Engineer: The target is a response regulator from Bacteroidota, and the binder is a nanobody.

Target: MKQILVVDDEKLVREGIQEALADEGYAVYTASNGNEAIKALQVFVPDVIITDIIMPEADGIEVLLHAKKLQPKPRIIAISGGGRISANDHLATARKLGADVILTKPFSIETLLEAIEKQ

Starting binder: QVQLVESGGGSVQPGESLRLSCQASGRGFSDYSMAWYRQAPGKQRELVARIGSLGRIKYGDSAWGRFTISRDNTRNTVYLQMTSLNVEDTAVYYCNGKNTQFGPGIERYNYWGRGTQVTVSS

The two are predicted to dock like this:
């Protein structure tokens, strides 16, 4: 069973993703900010991290930097809520920081499952 | 808002087939995960089958290769083809729709139809 950490400060997004992925048979853990996420990563290494990169005080970037140092390195799915221009800038930044996939809000459960399951 | 209306229920003998339909009204049907649930007397409602907005299918234990879910987004309709029916398939069958999107301010409402009765008896 894959273990997934979901990091997002928006409750509806965080809990919606948790519910939907749990229905698919994943073990889902959540964090509402970067500090909570980093504490969780000190006690386990998830298979997948799904994190919003646009959070107050750049918390998403800190999560990415911490996650890329883990062994084995988890699959990193970065979420962006930006517009067309912001999406391109966030994509380049997130890939430089080690994200494997970028998703732009809003996105569907099916798009998220593809991001989790593709190599 | 979405309204769901089921049809195609009825009485059949064991071994026969039925096709249930669920017509959705309102906008955004193609963004919804659609499902069939059923509830037999004295039992809890259980998932029969679910089809996602991109066509990903999940069957509940009760369907085990006898039932097929499909959808037609041009007609805003989801179908359940039931074959090899037996007495234990007797239940009210409910259509369900759930928004698949995640984003700011997006709530994952569940929409339910009123159900259609399926009765299998010899």
């Amino acid at each position: 069973m894959k273990q997934i950490l979901v990091v997002d400060d928006e409750k509806l997004v965080r809990e919606g993703i948790q519910e939907a992925l749990a229905d698919e048979g994943y073990a889902v853990y959540t964090a509402s900010n970067g500090n909570e996420a980093i504490k969780a990563l000190q006690v386990f290494v998830p298979d997948v991290i799904i994190t919003d990169i646009i959070m107050p005080e750049a918390d998403g970037i800190e999560v990415l930097l911490h996650a890329k140092k883990l062994q084995p390195k988890p699959r990193i799915i970065a979420i962006s809520g930006g517009g067309r221009i912001s999406a391109n800038d966030h994509l380049a930044t997130a890939r430089k920081l080690g994200a494997d996939v970028i998703l732009t809000k809003p996105f569907s459960i099916e798009t998220l499952l593809e991001a989790i399951e593709k190599q | 808002q979405v309204q769901l209306v089921e049809s195609g229920g009825g009485s059949v003998q064991p071994g026969e087939s039925l096709r249930l339909s669920c017509q959705a009204s309102g906008r955004g049907f193609s963004d919804y995960s659609m499902a069939w649930y059923r509830q037999a007397p004295g039992k809890q409602r259980e998932l029969v089958a679910r089809i996602g907005s991109l066509g990903r299918i999940k069957y509940g234990d009760s369907a085990w290769g006898r039932f097929t879910i499909s959808r037609d987004n041009t007609r805003n309709t989801v179908y359940l083809q039931m074959t090899s029916l037996n007495v234990e398939d007797t239940a009210v069958y409910y259509c369900n729709g759930k928004n698949t999107q995640f984003g700011p301010g997006i709530e994952r409402y569940n929409y339910w139809g009123r159900g259609t009765q399926v009765t299998v008896s010899s």

Where do they meet?

Analyst: On target helices and adjoining loops that mix hydrophobic and acidic residues. Every structure and outcome here is computed, not measured. Numbering runs sequentially along each chain, without an antibody scheme.

In the binder's CDR3, Thr100 and Phe102 form backbone hydrogen bonds with target Ile109 and Phe107, respectively. In CDR2, Ser53 and Leu54 contact target Glu110, and Arg56 pairs with target Glu24.

Engineer: How would you describe the impact of the binder changes Ser53→Arg/Leu54→Trp/Phe102→Leu/Gly103→Tyr?

Analyst: Strongly negative, the predictions say. In the parent sequence, the best design so far, Ser53 hydrogen-bonds to target Glu110, and Phe102 nestles among target Gly16, Ile17, Ala20 and Phe107 through Ile109. The variant cannot be placed reliably, and no single change can be blamed.

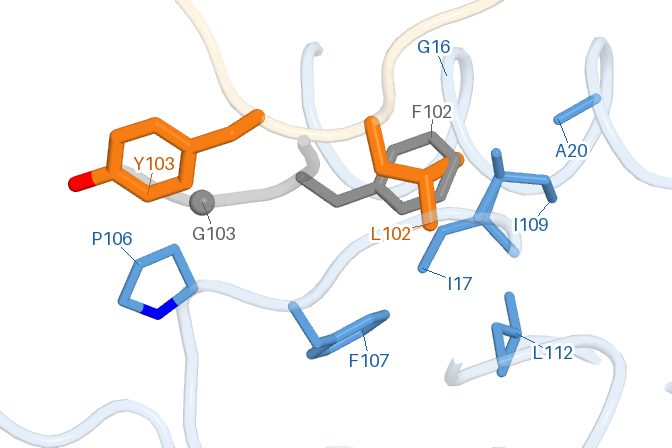
Phe102→Leu/Gly103→Tyr, with old side chains gray, new ones orange, and target residues including Ile17, Pro106 and Phe107 blue. The close-ups each come from a single predicted structure, whose polar contacts are dashed; the text goes by what most predictions agree on, which may be fewer bonds.

Engineer: Is binding worse or better with Lys58→Arg/Phe102→Tyr?

Analyst: Far worse, as predicted. Lys58 in CDR2 only grazes target Asp23, whereas Phe102 occupies a hydrophobic patch. A hydroxyl may suit that patch poorly, but the changes come together and yield no dependable pose.

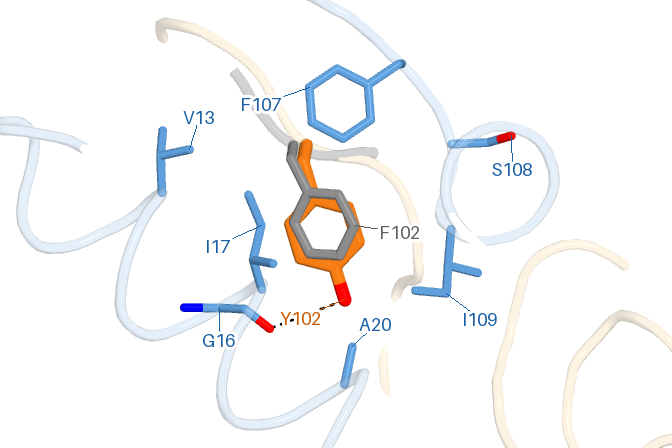
Phe102→Tyr beside target Ile17, Ala20 and Phe107.

Engineer: For Phe102→His, which way does binding move?

Analyst: Sharply downward in the prediction. Phenylalanine's packing gives way to an uncertain placement. This change stands alone, suggesting that the patch disfavors a smaller, more polar ring.

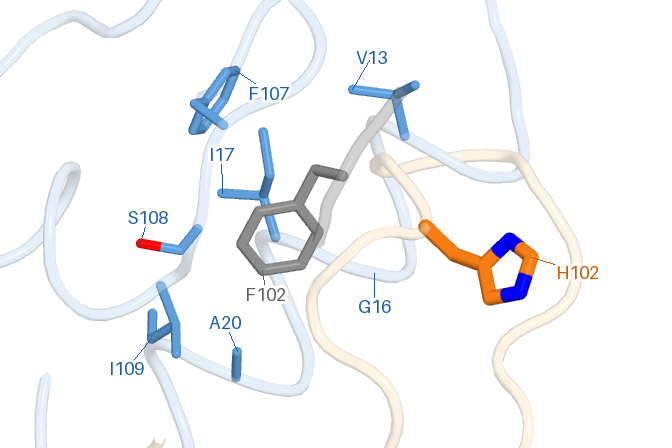
Phe102→His laid onto the parent's pose, near target Ile17, Phe107 and Ile109.

Engineer: Would Pro104→Thr likely compromise the binder's hold?

Analyst: Yes, a weaker hold is expected. Pro104 in CDR3 rests against target Lys105, while threonine just brushes target Pro106. The pose shifts, Ser53 loses its hydrogen bonds to target Glu110, and binder Arg108 leaves target Gly16. Proline's rigidity may help position this version of the loop.

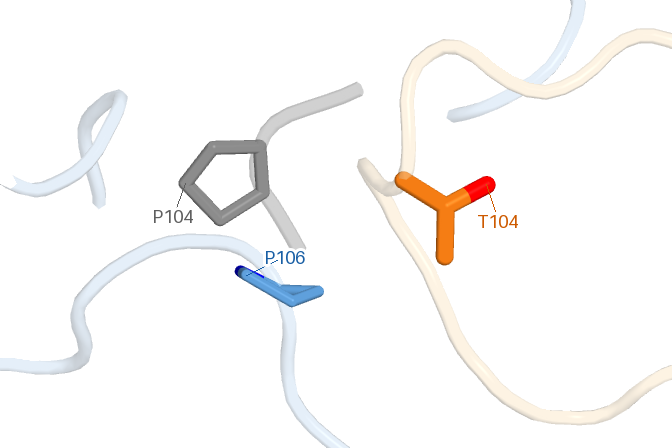
Pro104→Thr near target Pro106, with the old binder laid onto the new pose.

Engineer: What impact does Leu54→His/Phe102→Trp have?

Analyst: A large negative one is predicted. Leu54 normally leans on target Glu110, and Phe102 fills the hydrophobic patch. Tryptophan may be too bulky there, though with a second change and no trustworthy pose, that is conjecture.

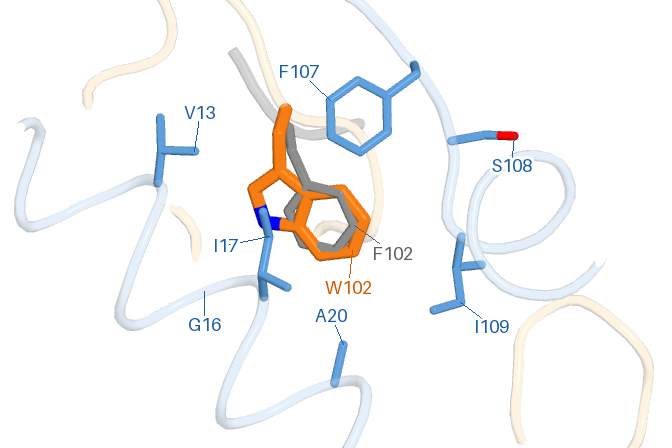
Phe102→Trp among target Gly16, Ile17 and Phe107.

Engineer: Is binding worse or better with Pro104→Arg/Ile106→Leu?

Analyst: Worse, by the prediction. These CDR3 changes replace the proline against target Lys105 and an isoleucine that skims target Leu12 and Pro106. The new arrangement is too uncertain to explain the loss.

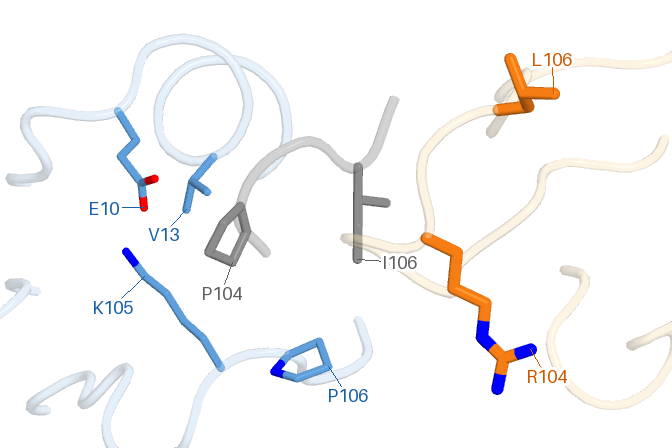
Pro104→Arg/Ile106→Leu laid onto the parent's pose, near target Glu10, Lys105 and Pro106.

Engineer: For Thr100→Ile, does binding move in either direction?

Analyst: No appreciable shift is predicted. Either residue packs against target Ile109 and makes the same backbone hydrogen bond. Elsewhere, contacts with target Glu24, Lys105 and Leu12 drop away without evident net cost. The starting binder remains the parent sequence.

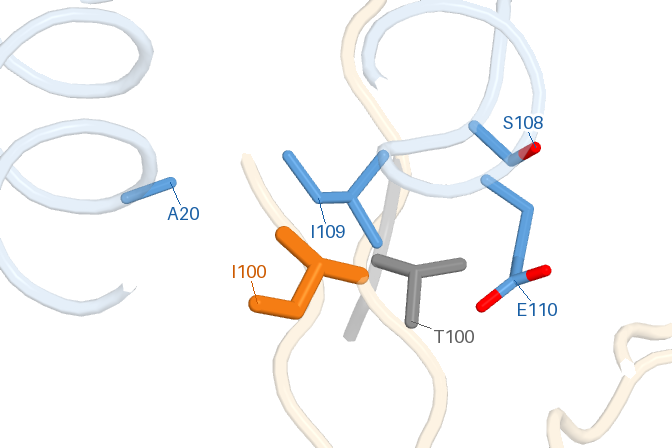
Thr100→Ile beside target Ser108, Ile109 and Glu110.

Engineer: Would Gln101→Leu/Phe102→Ile likely compromise the hold?

Analyst: Unlikely; the modelled hold tightens. Leu101 lies against target Ser108, as glutamine does. Ile102 keeps the backbone bond to target Phe107 and much of the packing, exchanging target Ala20 and Ser108 for Val13. A branched aliphatic side chain may fit this patch well, but neither change is isolated. Both enter the parent sequence.

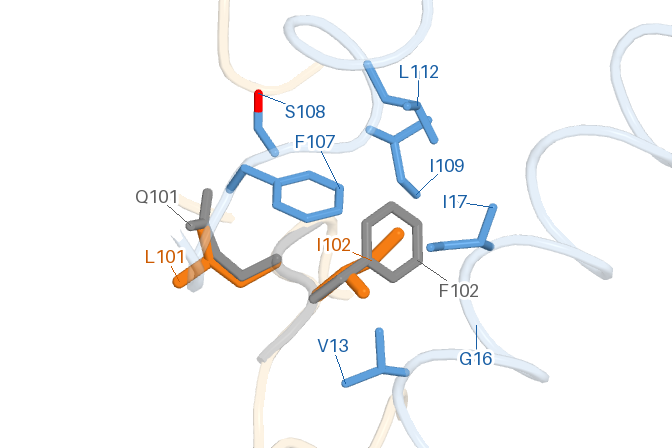
Gln101→Leu/Phe102→Ile with target Val13, Ile17, Phe107 and Ser108.

Engineer: How would you describe the impact of Thr100→Ile/Ile106→Val?

Analyst: Negative, according to the prediction. Ile100 keeps the backbone bond to target Ile109 and adds packing that threonine lacks in this parent. The shorter Val106 still grazes target Leu12 but no longer Pro106. Such small differences do not clearly explain the decline.

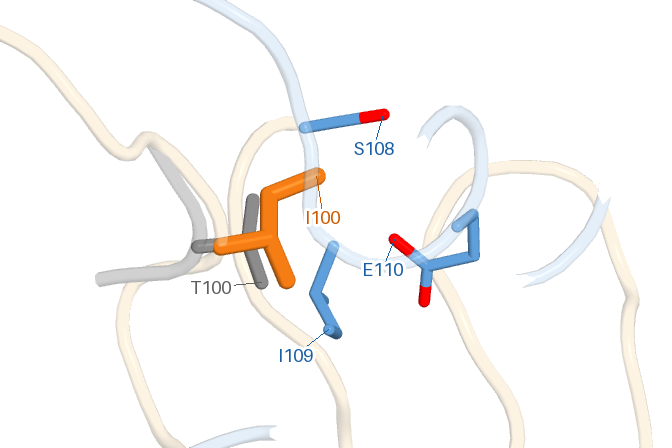
Thr100→Ile near target Ser108, Ile109 and Glu110.

Engineer: Is binding worse or better with Ser33→Lys/Tyr109→Glu?

Analyst: Better, as computed. Ser33 in CDR1 has no lasting contact, whereas lysine forms a salt bridge with target Asp23. Binder position 109, in CDR3, has no stable partner either way. Binder Arg50 gains a bridge to target Glu24, while Arg108 loses its bridge to target Glu19. Positive charge facing the acidic helix plausibly helps, though credit belongs to the pair, and both carry forward.

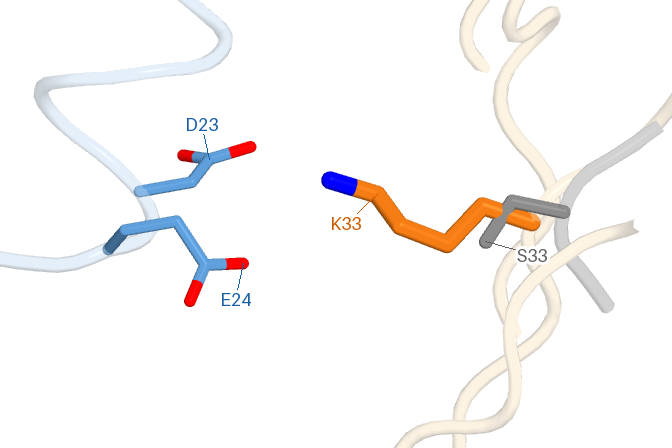
Ser33→Lys beside target Asp23 and Glu24.

Engineer: For Pro104→Arg alone, which way does binding move?

Analyst: Steeply downward, in the model. Proline packs against target Glu10 and Lys105; arginine lies against target Pro106 instead. Binder Arg108 regains its bridge to target Glu19, but Lys98 loses one to target Asp23. The long side chain may unsettle how this loop sits.

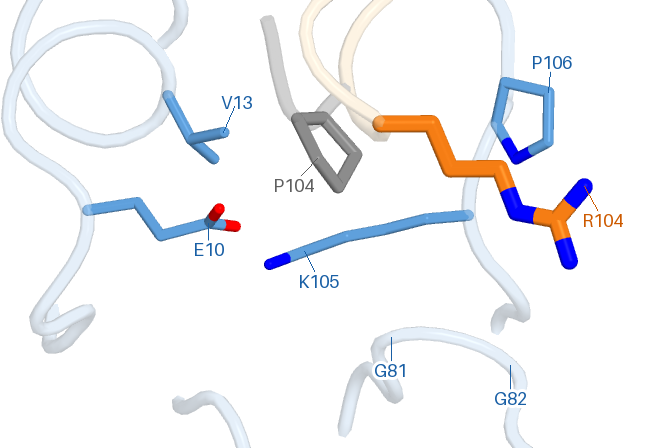
Pro104→Arg with target Glu10, Lys105 and Pro106.

Engineer: Would Leu54→Gly/Thr100→Ile/Pro104→Lys/Ile106→Val likely compromise the hold?

Analyst: Unlikely; it is expected to tighten. Gly54 gives up leucine's packing and backbone hydrogen bond with target Glu110, and Ile100 preserves the contacts with target Ile109. Lys104 only brushes target Glu10 and Val13, and Val106 stays peripheral.

Elsewhere, binder Asp31 gains a hydrogen bond and packing with target Ser108, and Lys33 switches from target Asp23 to Glu24. Lys98 loses target Asp23, and Ile102 loses target Val13. The benefit may come from this rearrangement, since the changes at 100 and 106 fare worse as a pair in an earlier parent. All four carry forward.

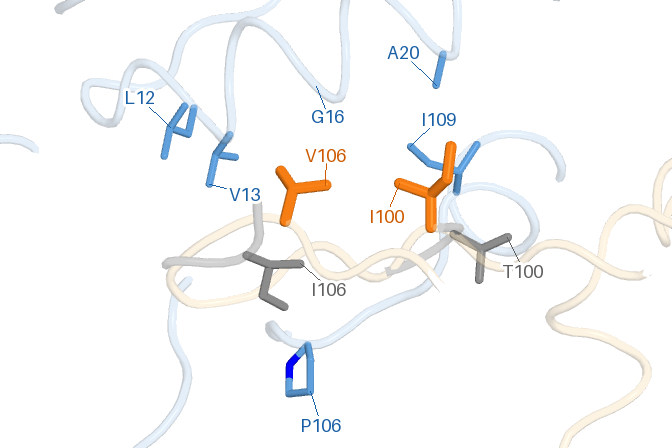
Thr100→Ile/Ile106→Val with target Leu12, Val13, Gly16 and Ile109.

Engineer: What impact does Asn99→Leu have?

Analyst: A positive one is predicted. Both residues make only glancing contact with target Ser108, but their CDR3 neighbor Leu101 now settles against that serine, so the effect may be indirect. Leu99 joins the parent sequence.

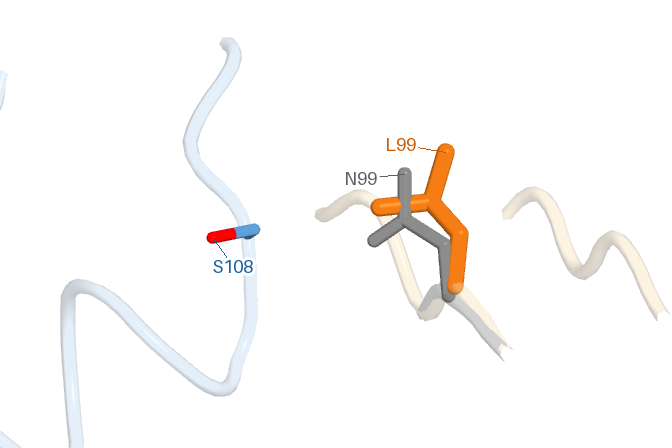
Asn99→Leu near target Ser108.

Engineer: Is binding worse or better with Arg50→Lys?

Analyst: Neither; predicted binding is about the same. Arg50 in CDR2 bridges target Asp23 and Glu24 and hydrogen-bonds to that aspartate's backbone, while lysine holds no steady contact. The contacts do not explain why this costs so little. Arg50 stays.

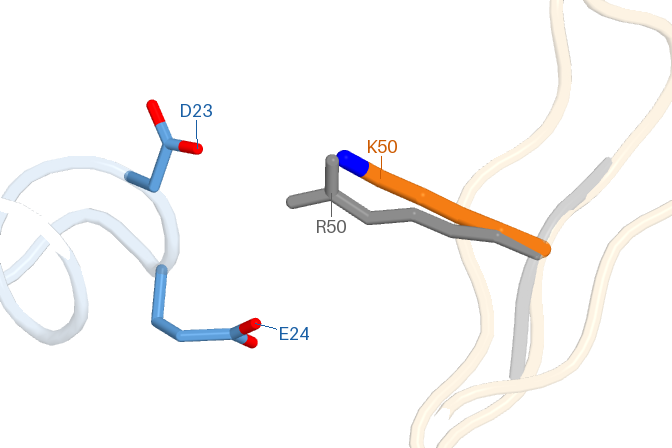
Arg50→Lys beside target Asp23 and Glu24.

Engineer: For Ser30→Arg/Lys33→Arg/Arg56→His/Gly103→Leu, which way does binding move?

Analyst: Downward; predicted binding deteriorates greatly. Arg56 bridges target Glu24 and Glu117 and bonds to the former's backbone, but histidine scarcely reaches Glu24. Arg33 bridges target Asp23 and Glu24 instead of Glu24 and Glu110. Position 30 still skims target Glu110, and Ser53 stops packing there. Leu103 presses on target Pro106, which glycine only grazes. Losing Arg56's bridges is a plausible cause, but the changes cannot be separated.

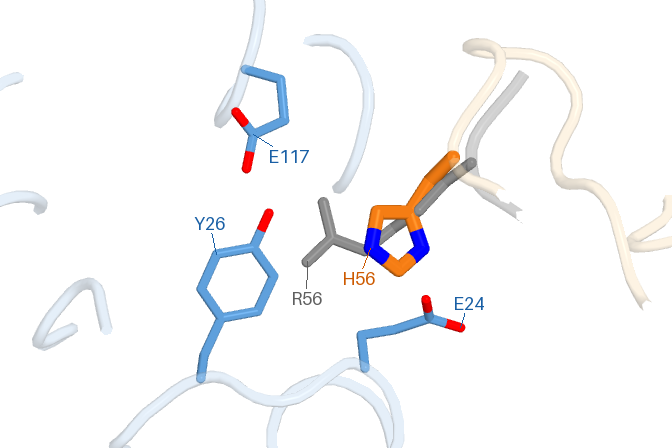
Arg56→His with target Glu24, Tyr26 and Glu117.

Engineer: Which design is best overall?

Analyst: The one carrying Ser33→Lys/Leu54→Gly/Asn99→Leu/Thr100→Ile/Gln101→Leu/Phe102→Ile/Pro104→Lys/Ile106→Val/Tyr109→Glu. It is predicted to bind far better than the start, with a confidently modelled interface.

Final binder: QVQLVESGGGSVQPGESLRLSCQASGRGFSDYKMAWYRQAPGKQRELVARIGSGGRIKYGDSAWGRFTISRDNTRNTVYLQMTSLNVEDTAVYYCNGKLILIGKGVERENYWGRGTQVTVSS

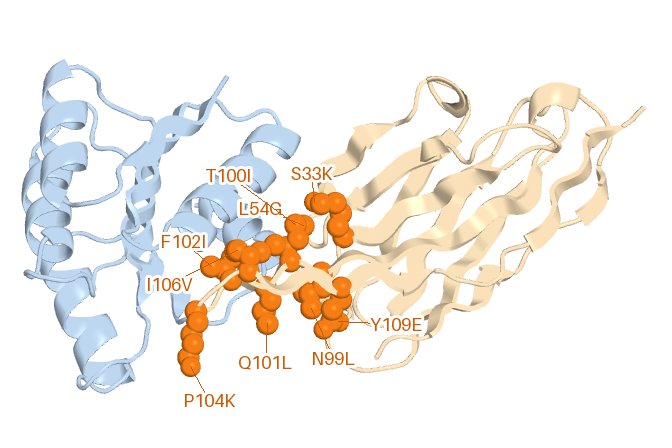
The final complex, with the target pale blue, the binder pale orange and side chains that differ from the start as orange spheres.

Engineer: What does this target want from a binder?

Analyst: The predictions favor an aliphatic CDR3 stretch anchored by backbone hydrogen bonds, from Ile100 to target Ile109 and from Ile102 to target Phe107. Ile102 also packs against target Ile17, Leu101 covers target Pro106 through Ser108, and Leu99 seems to support them. Threonine also serves at 100.

They also favor basic residues facing the target's acids: Lys33 toward Glu24 and Glu110, Arg56 toward Glu24 and Glu117, Arg108 toward Glu19, and Arg50 toward Asp23 and Glu24, though lysine is tolerated at 50. The binder's small polar Asp31 and Ser53 add hydrogen bonds.

They disfavor histidine at binder position 102 and threonine or arginine at 104, although lysine at 104 succeeds in combination. Leucine, tyrosine or tryptophan at 102, bulky residues at 103 and histidine at 56 appear only in combinations predicted to bind far worse, so they warrant caution without individual blame.